The target was a DUF4406 domain-containing protein from a Clostridiales bacterium: MNADNLIVKLKQIQLGILPAESITEDVDPLIELLELLTIERISVPPAGENSVFIAGDISGHMDVLLRRNLDAENLLKRHGHKVLNPLTIIPEKTGWQPAMRICLQALIKNCSSIALYPDWNKSRDAQVQFLLASQLGYNVIRL

The starting binder was a nanobody, numbered sequentially rather than by an antibody scheme: EVQLVESGGGLVQAGGSLRLSCVASGITSLSYAMAWYRQPPGNERDWVATIVPKATAYADSVKGRFTVSRDNAKNTLYLQMNSLEPEDTATYYCWDYFRQIWGQGTLVTVSS

In silico complex, binder last:
């Protein structure tokens, strides 16, 4: 299942066009995480958990993705930010759904800001990450 | 308590080679993502190299001369440094991205 197909399916489920079980492997971990976000204990990240999450693709050409995210991470650190770079927390041999779940959990647990590349809206992964952060009122940093 | 301990630093002539090691102590393994940074005398800490499960990345100043690698069985991160230049003189630190901890540092001095 590729990331482009997941966003379309999630929108179709939200609109009632598709049943939730039509993409259960892709959707159930994300729905569980989204439901967790609606409980009041996660509406404001804890003080001291103020890392900046770098939004972007979590799979693909990893050499290119890693270099781009490390450049952004080092820039943000020079400006005094703590940074959560998603490409540094994904275990080996992790499929997209488990990897995205890990990244979204870290976004919720460890971050209060999200950093966006100029082309973030062309990335399905970044759109999922930003949707969550936007609904939770995260600070937005444009790279 | 998890600690990172670097070793392998020392004095080396320009053009020489060194291999640095970073060992994680305690009961846990190295994190999936690890890095080397360096702090030249009187300067800020600069990024050198990063290793993640599917990729490595290097600062432009060391690319082609330095190689980061790991041995998970020995719980050890390595930095192979070849063709050393005086500008490589620094205290070298390993960094654990997940745990957000630094090692103690190991001094590398490159003489001309």
């Amino acid at each position: 299942m590729n990331a482009d197909n997941l966003i379309v399916k999630l929108k179709q489920i939200q609109l009632g066009i598709l049943p939730a079980e039509s993409i259960t492997e892709d959707v159930d971990p994300l729905i569980e995480l989204l439901e967790l976000l609606t409980i009041e204990r996660i509406s404001v990240p804890p003080a001291g958990e103020n890392s900046v999450f770098i939004a972007g693709d979590i799979s693909g050409h990893m050499d290119v993705l890693l270099r781009r995210n490390l450049d952004a991470e080092n820039l943000l650190k020079r400006h005094g930010h703590k940074v959560l770079n998603p490409l540094t927390i994904i275990p080996e041999k992790t499929g997209w759904q488990p990897a995205m779940r890990i990244c979204l959990q870290a976004l919720i647990k460890n971050c209060s800001s999200i950093a966006l590349y100029p082309d973030w809206n062309k990335s399905r992964d970044a759109q999922v990450q930003f949707l969550l952060a936007s609904q939770l009122g995260y600070n937005v940093i444009r790279l | 308590e998890v600690q990172l301990v670097e070793s392998g630093g020392g004095l080396v002539q320009a053009g020489g080679s060194l291999r640095l090691s970073c060992v994680a102590s305690g009961i846990t393994s190295l994190s999936y993502a690890m890095a080397w940074y360096r702090q030249p005398p009187g300067n800020e800490r600069d990024w050198v190299a990063t290793i993640v499960p599917k990729a490595t990345a290097y600062a432009d100043s060391v690319k082609g001369r330095f190689t980061v690698s790991r041995d998970n069985a020995k719980n050890t991160l390595y930095l192979q440094m070849n063709s050393l230049e005086p500008e490589d003189t620094a205290t070298y630190y390993c960094w654990d991205y997940f745990r957000q901890i630094w090692g103690q540092g190991t001094l590398v001095t490159v003489s001309s």

All structures and outcomes described here were computed, and no measurement of affinity backs them.

The first variant carried Q100L in CDR3. The starting design, serving as the reference, had no reliable pose, so Gln100 had no assignable contacts. The variant was inferior by the score. It also lacked a dependable pose, leaving no structural explanation.

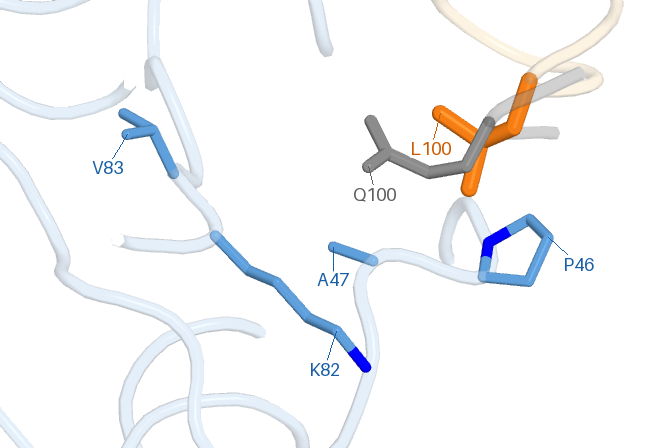
Q100L near target Pro46, Ala47, Lys82 and Val83, with the old side chain gray, the new one orange and target residues blue. Each close-up shows one of several predicted models, with close polar atoms joined by dashes; the text follows the consensus of the predictions, so the two can differ.

The edit A55E placed an acid in CDR2, where the alanine likewise had no known partners. By the score, this variant was inferior to the reference. Its placement remained uncertain, so contacts could not account for the difference.

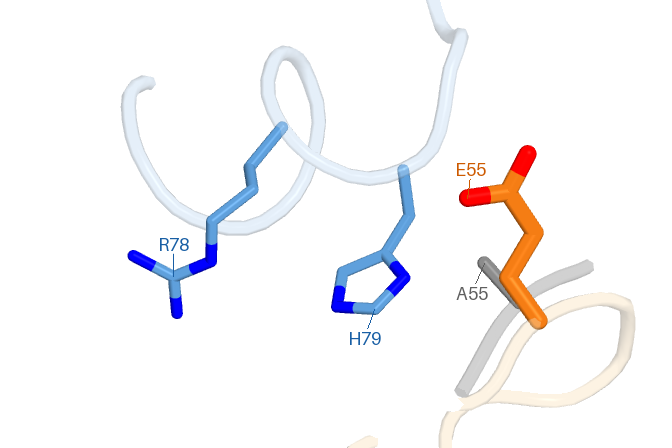
A55E near target Arg78 and His79.

F98N exchanged a CDR3 phenylalanine, also without established contacts, for a small amide. The variant was superior by the score and became the reference. Asn98 rested against target Ile42 and hydrogen-bonded to the backbone of Ser43. This bond, which a phenylalanine side chain cannot form, may have helped define a pose.

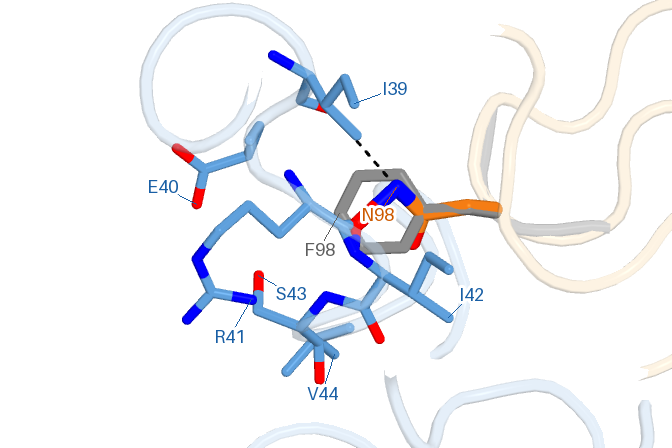
F98N beside target residues Ile39 through Val44.

Q100E altered the CDR3 glutamine that now lay against target Pro45. The result was far superior by the score, and the edit was kept. Glu100 itself held no lasting contact, but in CDR2, Pro53 gained packing against target Pro91 and Lys54 a hydrogen bond to the backbone of target Thr94. The benefit therefore seemed indirect, perhaps a change in how the nanobody sat.

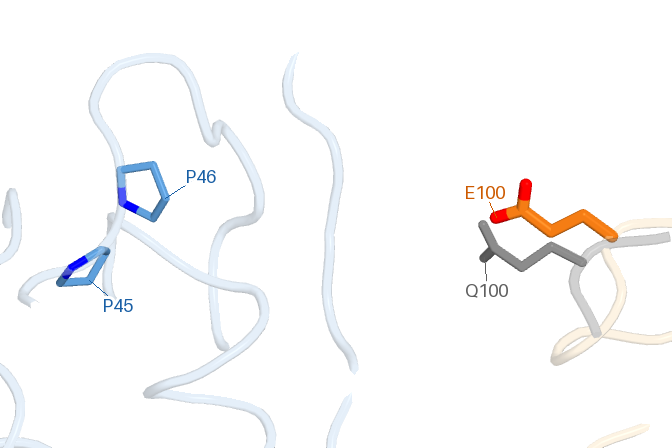
Q100E near target Pro45 and Pro46.

A55G removed the CDR2 methyl group nestled among target Met62, Asp63 and Leu66. The score placed this variant far below the reference. Gly55 only grazed Met62 and Leu66. Binder Val52 lost target Thr88 while gaining Met62, and binder Thr56 lost its backbone hydrogen bond to Asp63. Reduced packing and a more flexible backbone probably unsettled the loop.

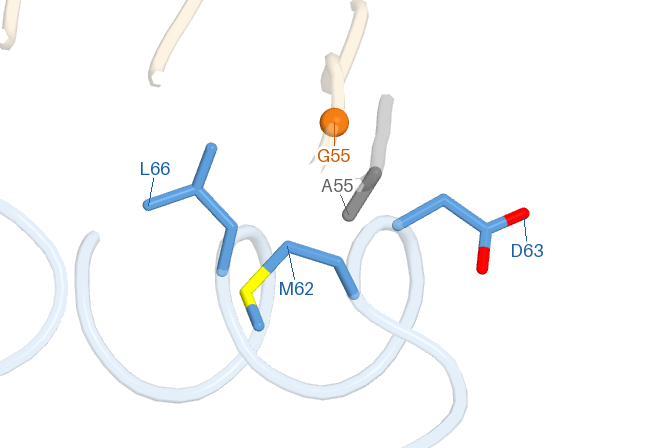
A55G with target Met62, Asp63 and Leu66.

In Y58K, lysine replaced a CDR2 tyrosine whose backbone hydrogen-bonded to target Arg67. The variant proved far inferior by the score, and no pose could be trusted. Lysine retains the same backbone groups, so the lost bond offered no direct explanation.

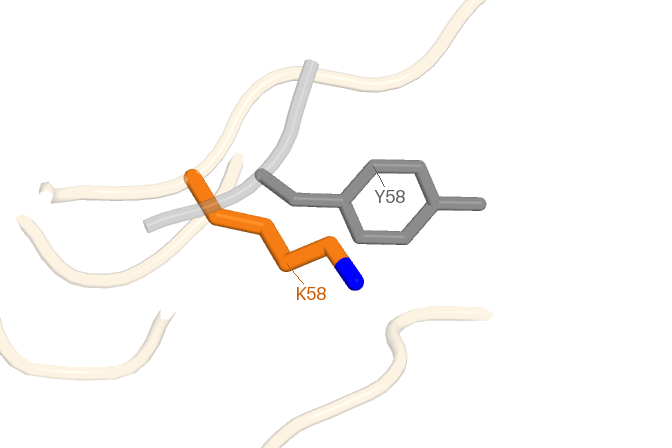
Y58K, with no target residue close enough to be drawn.

A55V enlarged the alanine that met target Met62, Asp63 and Leu66. It was far inferior by the score. The model no longer settled on a pose, plausibly because a branched side chain crowded the target helix. With the glycine result, this suggested a space closely fitted to one methyl group.

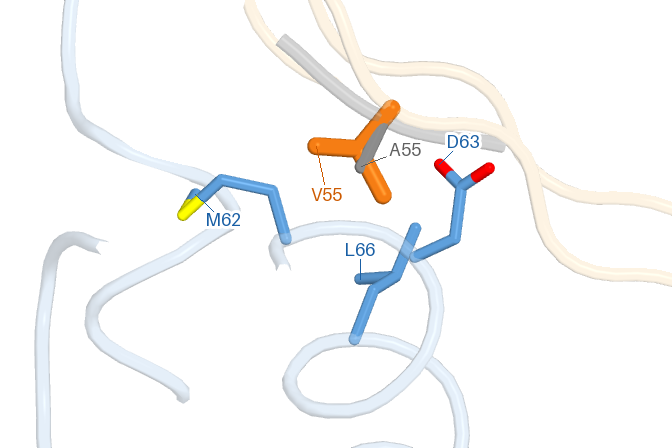
A55V, overlaid on the reference pose, with target Met62, Asp63 and Leu66.

K54G deleted a CDR2 side chain that lay along target Met62 and hydrogen-bonded to the backbone of Thr94. By the score, the variant was far inferior. It had no well-defined placement, consistent with lysine anchoring the loop through both its hydrocarbon stem and its amino tip.

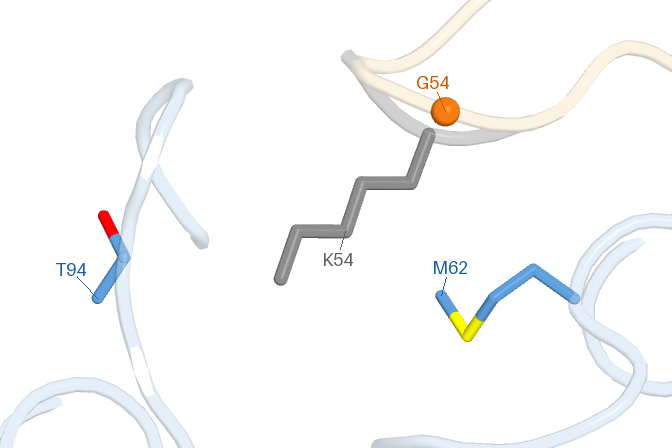
K54G, overlaid on the reference pose, with target Met62 and Thr94.

In CDR1, Y32A shortened the tyrosine that leaned on target Pro91. This variant was inferior by the score. Ala32 kept no persistent contact, presumably because it was too short to reach the proline ring.

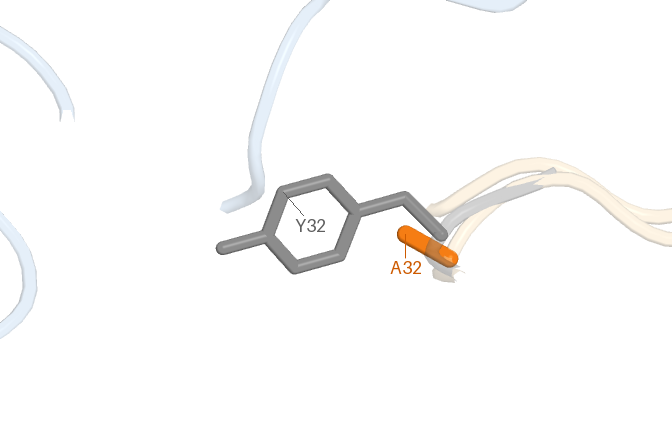
Y32A, with no target residue close enough to be drawn.

V52T swapped a methyl for a hydroxyl on the CDR2 valine seated against target Leu66 and Thr88. The score judged it far inferior, and the pose became unreliable. As the two residues are similar in shape, the likely cost was burying a polar group against a largely nonpolar surface.

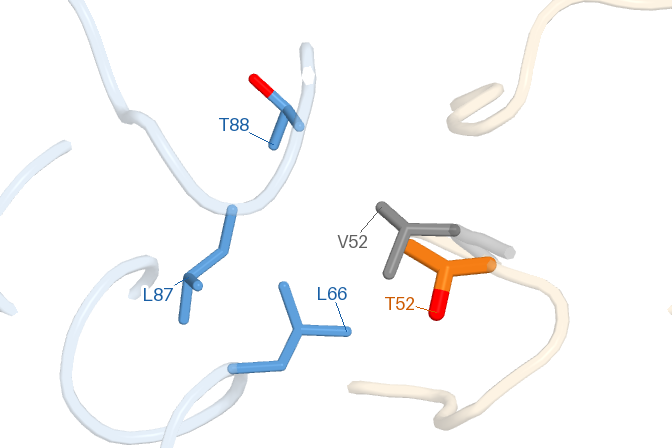
V52T with target Leu66, Leu87 and Thr88.

K54L put a hydrophobic residue in place of the lysine that engaged target Met62 and the Thr94 backbone. The variant was far inferior to the reference by the score. Leu54 still touched Met62 but could not make the hydrogen bond, suggesting that nonpolar contact alone was insufficient here.

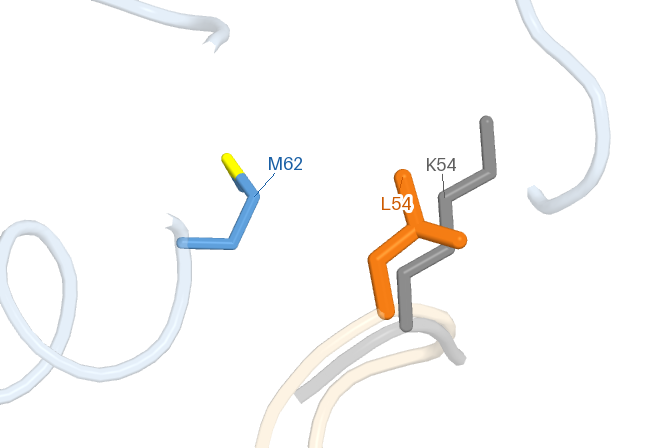
K54L beside target Met62.

Y97K replaced the CDR3 tyrosine that rested on target Thr88. Superior by the score, this variant became the new reference. Lys97 preserved that contact and formed a salt bridge with target Glu73, which apparently outweighed the like charge of nearby target Lys77. The binder also gained packing on a target loop, Tyr32 with Ile89 and Ile90, and Lys54 with Ile90.

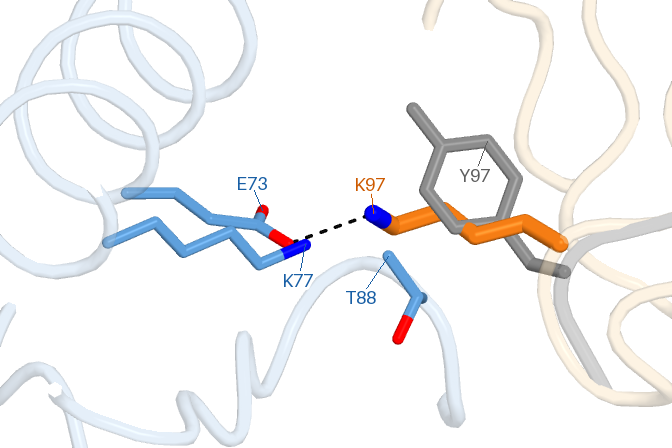
Y97K with target Glu73, Lys77 and Thr88.

K54G was then tested on this reference, in which the lysine touched target Met62, Ile90 and Glu92 and bonded to the Thr94 backbone. Again the variant was far inferior by the score and had no dependable pose. The new salt bridge evidently could not compensate for losing this side chain.

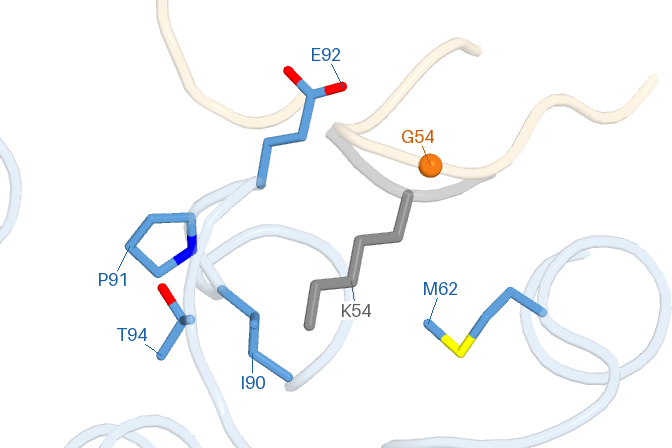
K54G, overlaid on the reference pose, with target Met62, Ile90, Pro91, Glu92 and Thr94.

A57W introduced an indole ring where a CDR2 alanine sat against target Leu66 and Arg67. The outcome was far inferior by the score. No convincing pose remained, most likely because there was too little room against the helix for so large a residue.

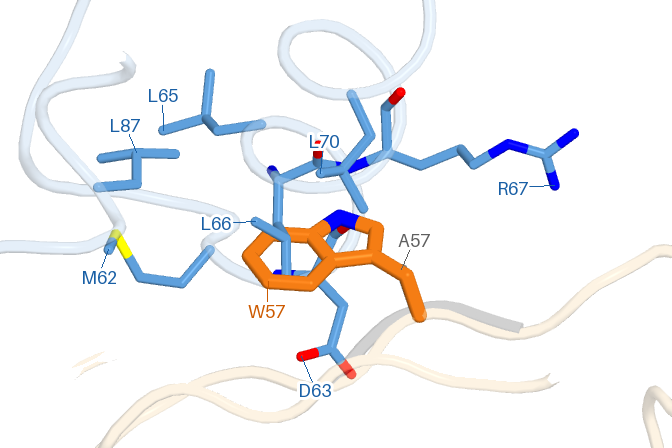
A57W, overlaid on the reference pose, among target residues including Leu66, Arg67 and Leu70.

P53W changed the CDR2 proline that contacted target Pro91 and Glu92. By the score, it was far inferior. Trp53 kept both contacts and even added a hydrogen bond to the backbone of target Ile90, but binder Lys54 lost its packing on Met62 and Ile90 and its bond to Thr94. Extra bulk, or the loss of proline's rigidity, may have displaced this neighbor.

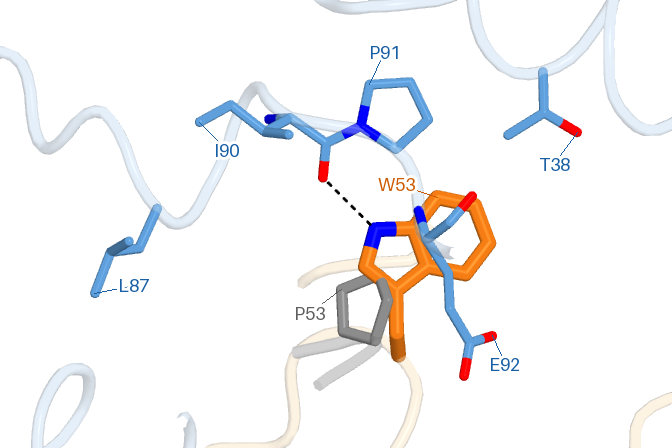
P53W with target Thr38, Leu87, Ile90, Pro91 and Glu92.

Y58E substituted an acid for the tyrosine whose backbone bonded to target Arg67. The variant was far inferior by the score and could not be placed reliably. Since both charges had fared poorly here, the aromatic ring may have supported the local structure, although the contacts did not show this.

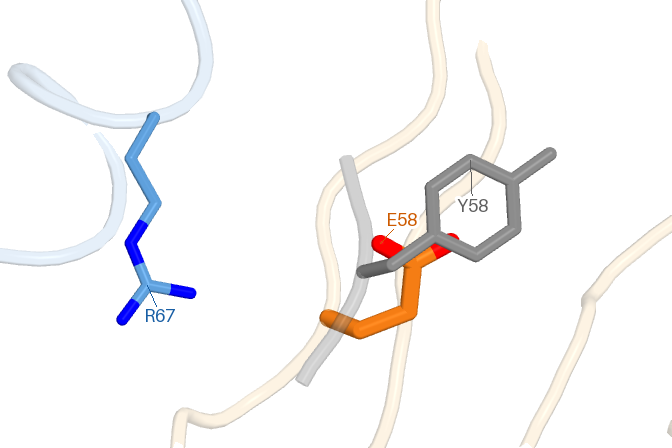
Y58E beside target Arg67.

T56N exchanged one small polar residue for another at a CDR2 position whose backbone hydrogen-bonded to target Asp63. The variant was about level with the reference by the score and was not carried forward. Asn56 made the same bond, as might be expected of a contact that did not involve the side chain.

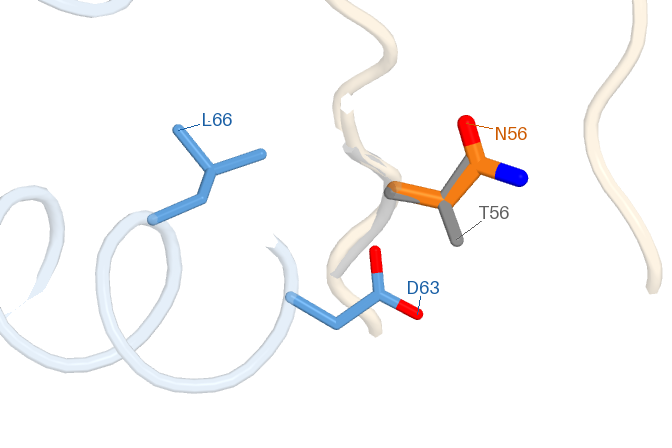
T56N with target Asp63 and Leu66.

Y32M replaced the CDR1 tyrosine that by now lay across target Ile89, Ile90 and Pro91. This variant was superior by the score, and the edit was retained. Met32 touched Ile89 and Pro91 but not Ile90, so added contact did not explain the gain. A flexible nonpolar chain may have fitted the loop better than the ring, while keeping the reach that alanine lacked.

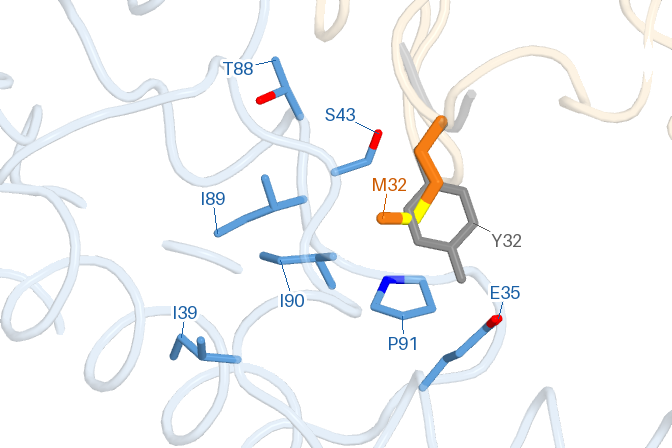
Y32M among target residues including Ile89, Ile90 and Pro91.

The best design combined Y32M, Y97K, F98N and Q100E. It was far superior to the start by the score and had a confidently predicted interface. Its sequence was: EVQLVESGGGLVQAGGSLRLSCVASGITSLSMAMAWYRQPPGNERDWVATIVPKATAYADSVKGRFTVSRDNAKNTLYLQMNSLEPEDTATYYCWDKNREIWGQGTLVTVSS

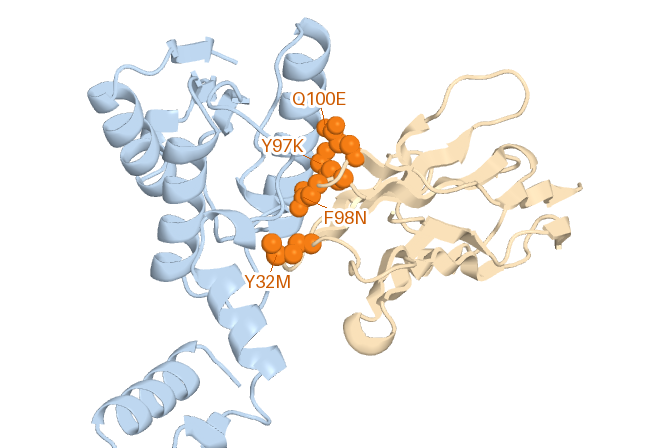
The final complex, with the target pale blue, the binder pale orange and side chains differing from the start as orange spheres.

The predictions favored a binder whose CDR2 fitted closely between the target helix bearing Met62, Leu66 and Arg67 and the stretch from Leu87 to Thr94. On the binder, this called for nonpolar valine at 52, proline at 53, lysine at 54 to reach the target backbone, small alanines at 55 and 57, and tyrosine at 58. Position 56 accepted either threonine or asparagine. In the framework, Trp47 and Thr50 covered target Leu70 and Asp60 paired with target Arg67, though these positions were never varied.

Around this core, the models preferred methionine at 32 against target Ile89 and Pro91, lysine at 97 opposite target Glu73, asparagine at 98 beside target Ser43, and glutamate at 100, which seemed to act indirectly. They argued against added bulk at 53, 55 or 57, glycine at 54 or 55, a hydroxyl at 52, a purely hydrophobic residue at 54, either charge at 58, and a side chain at 32 too short to reach the target.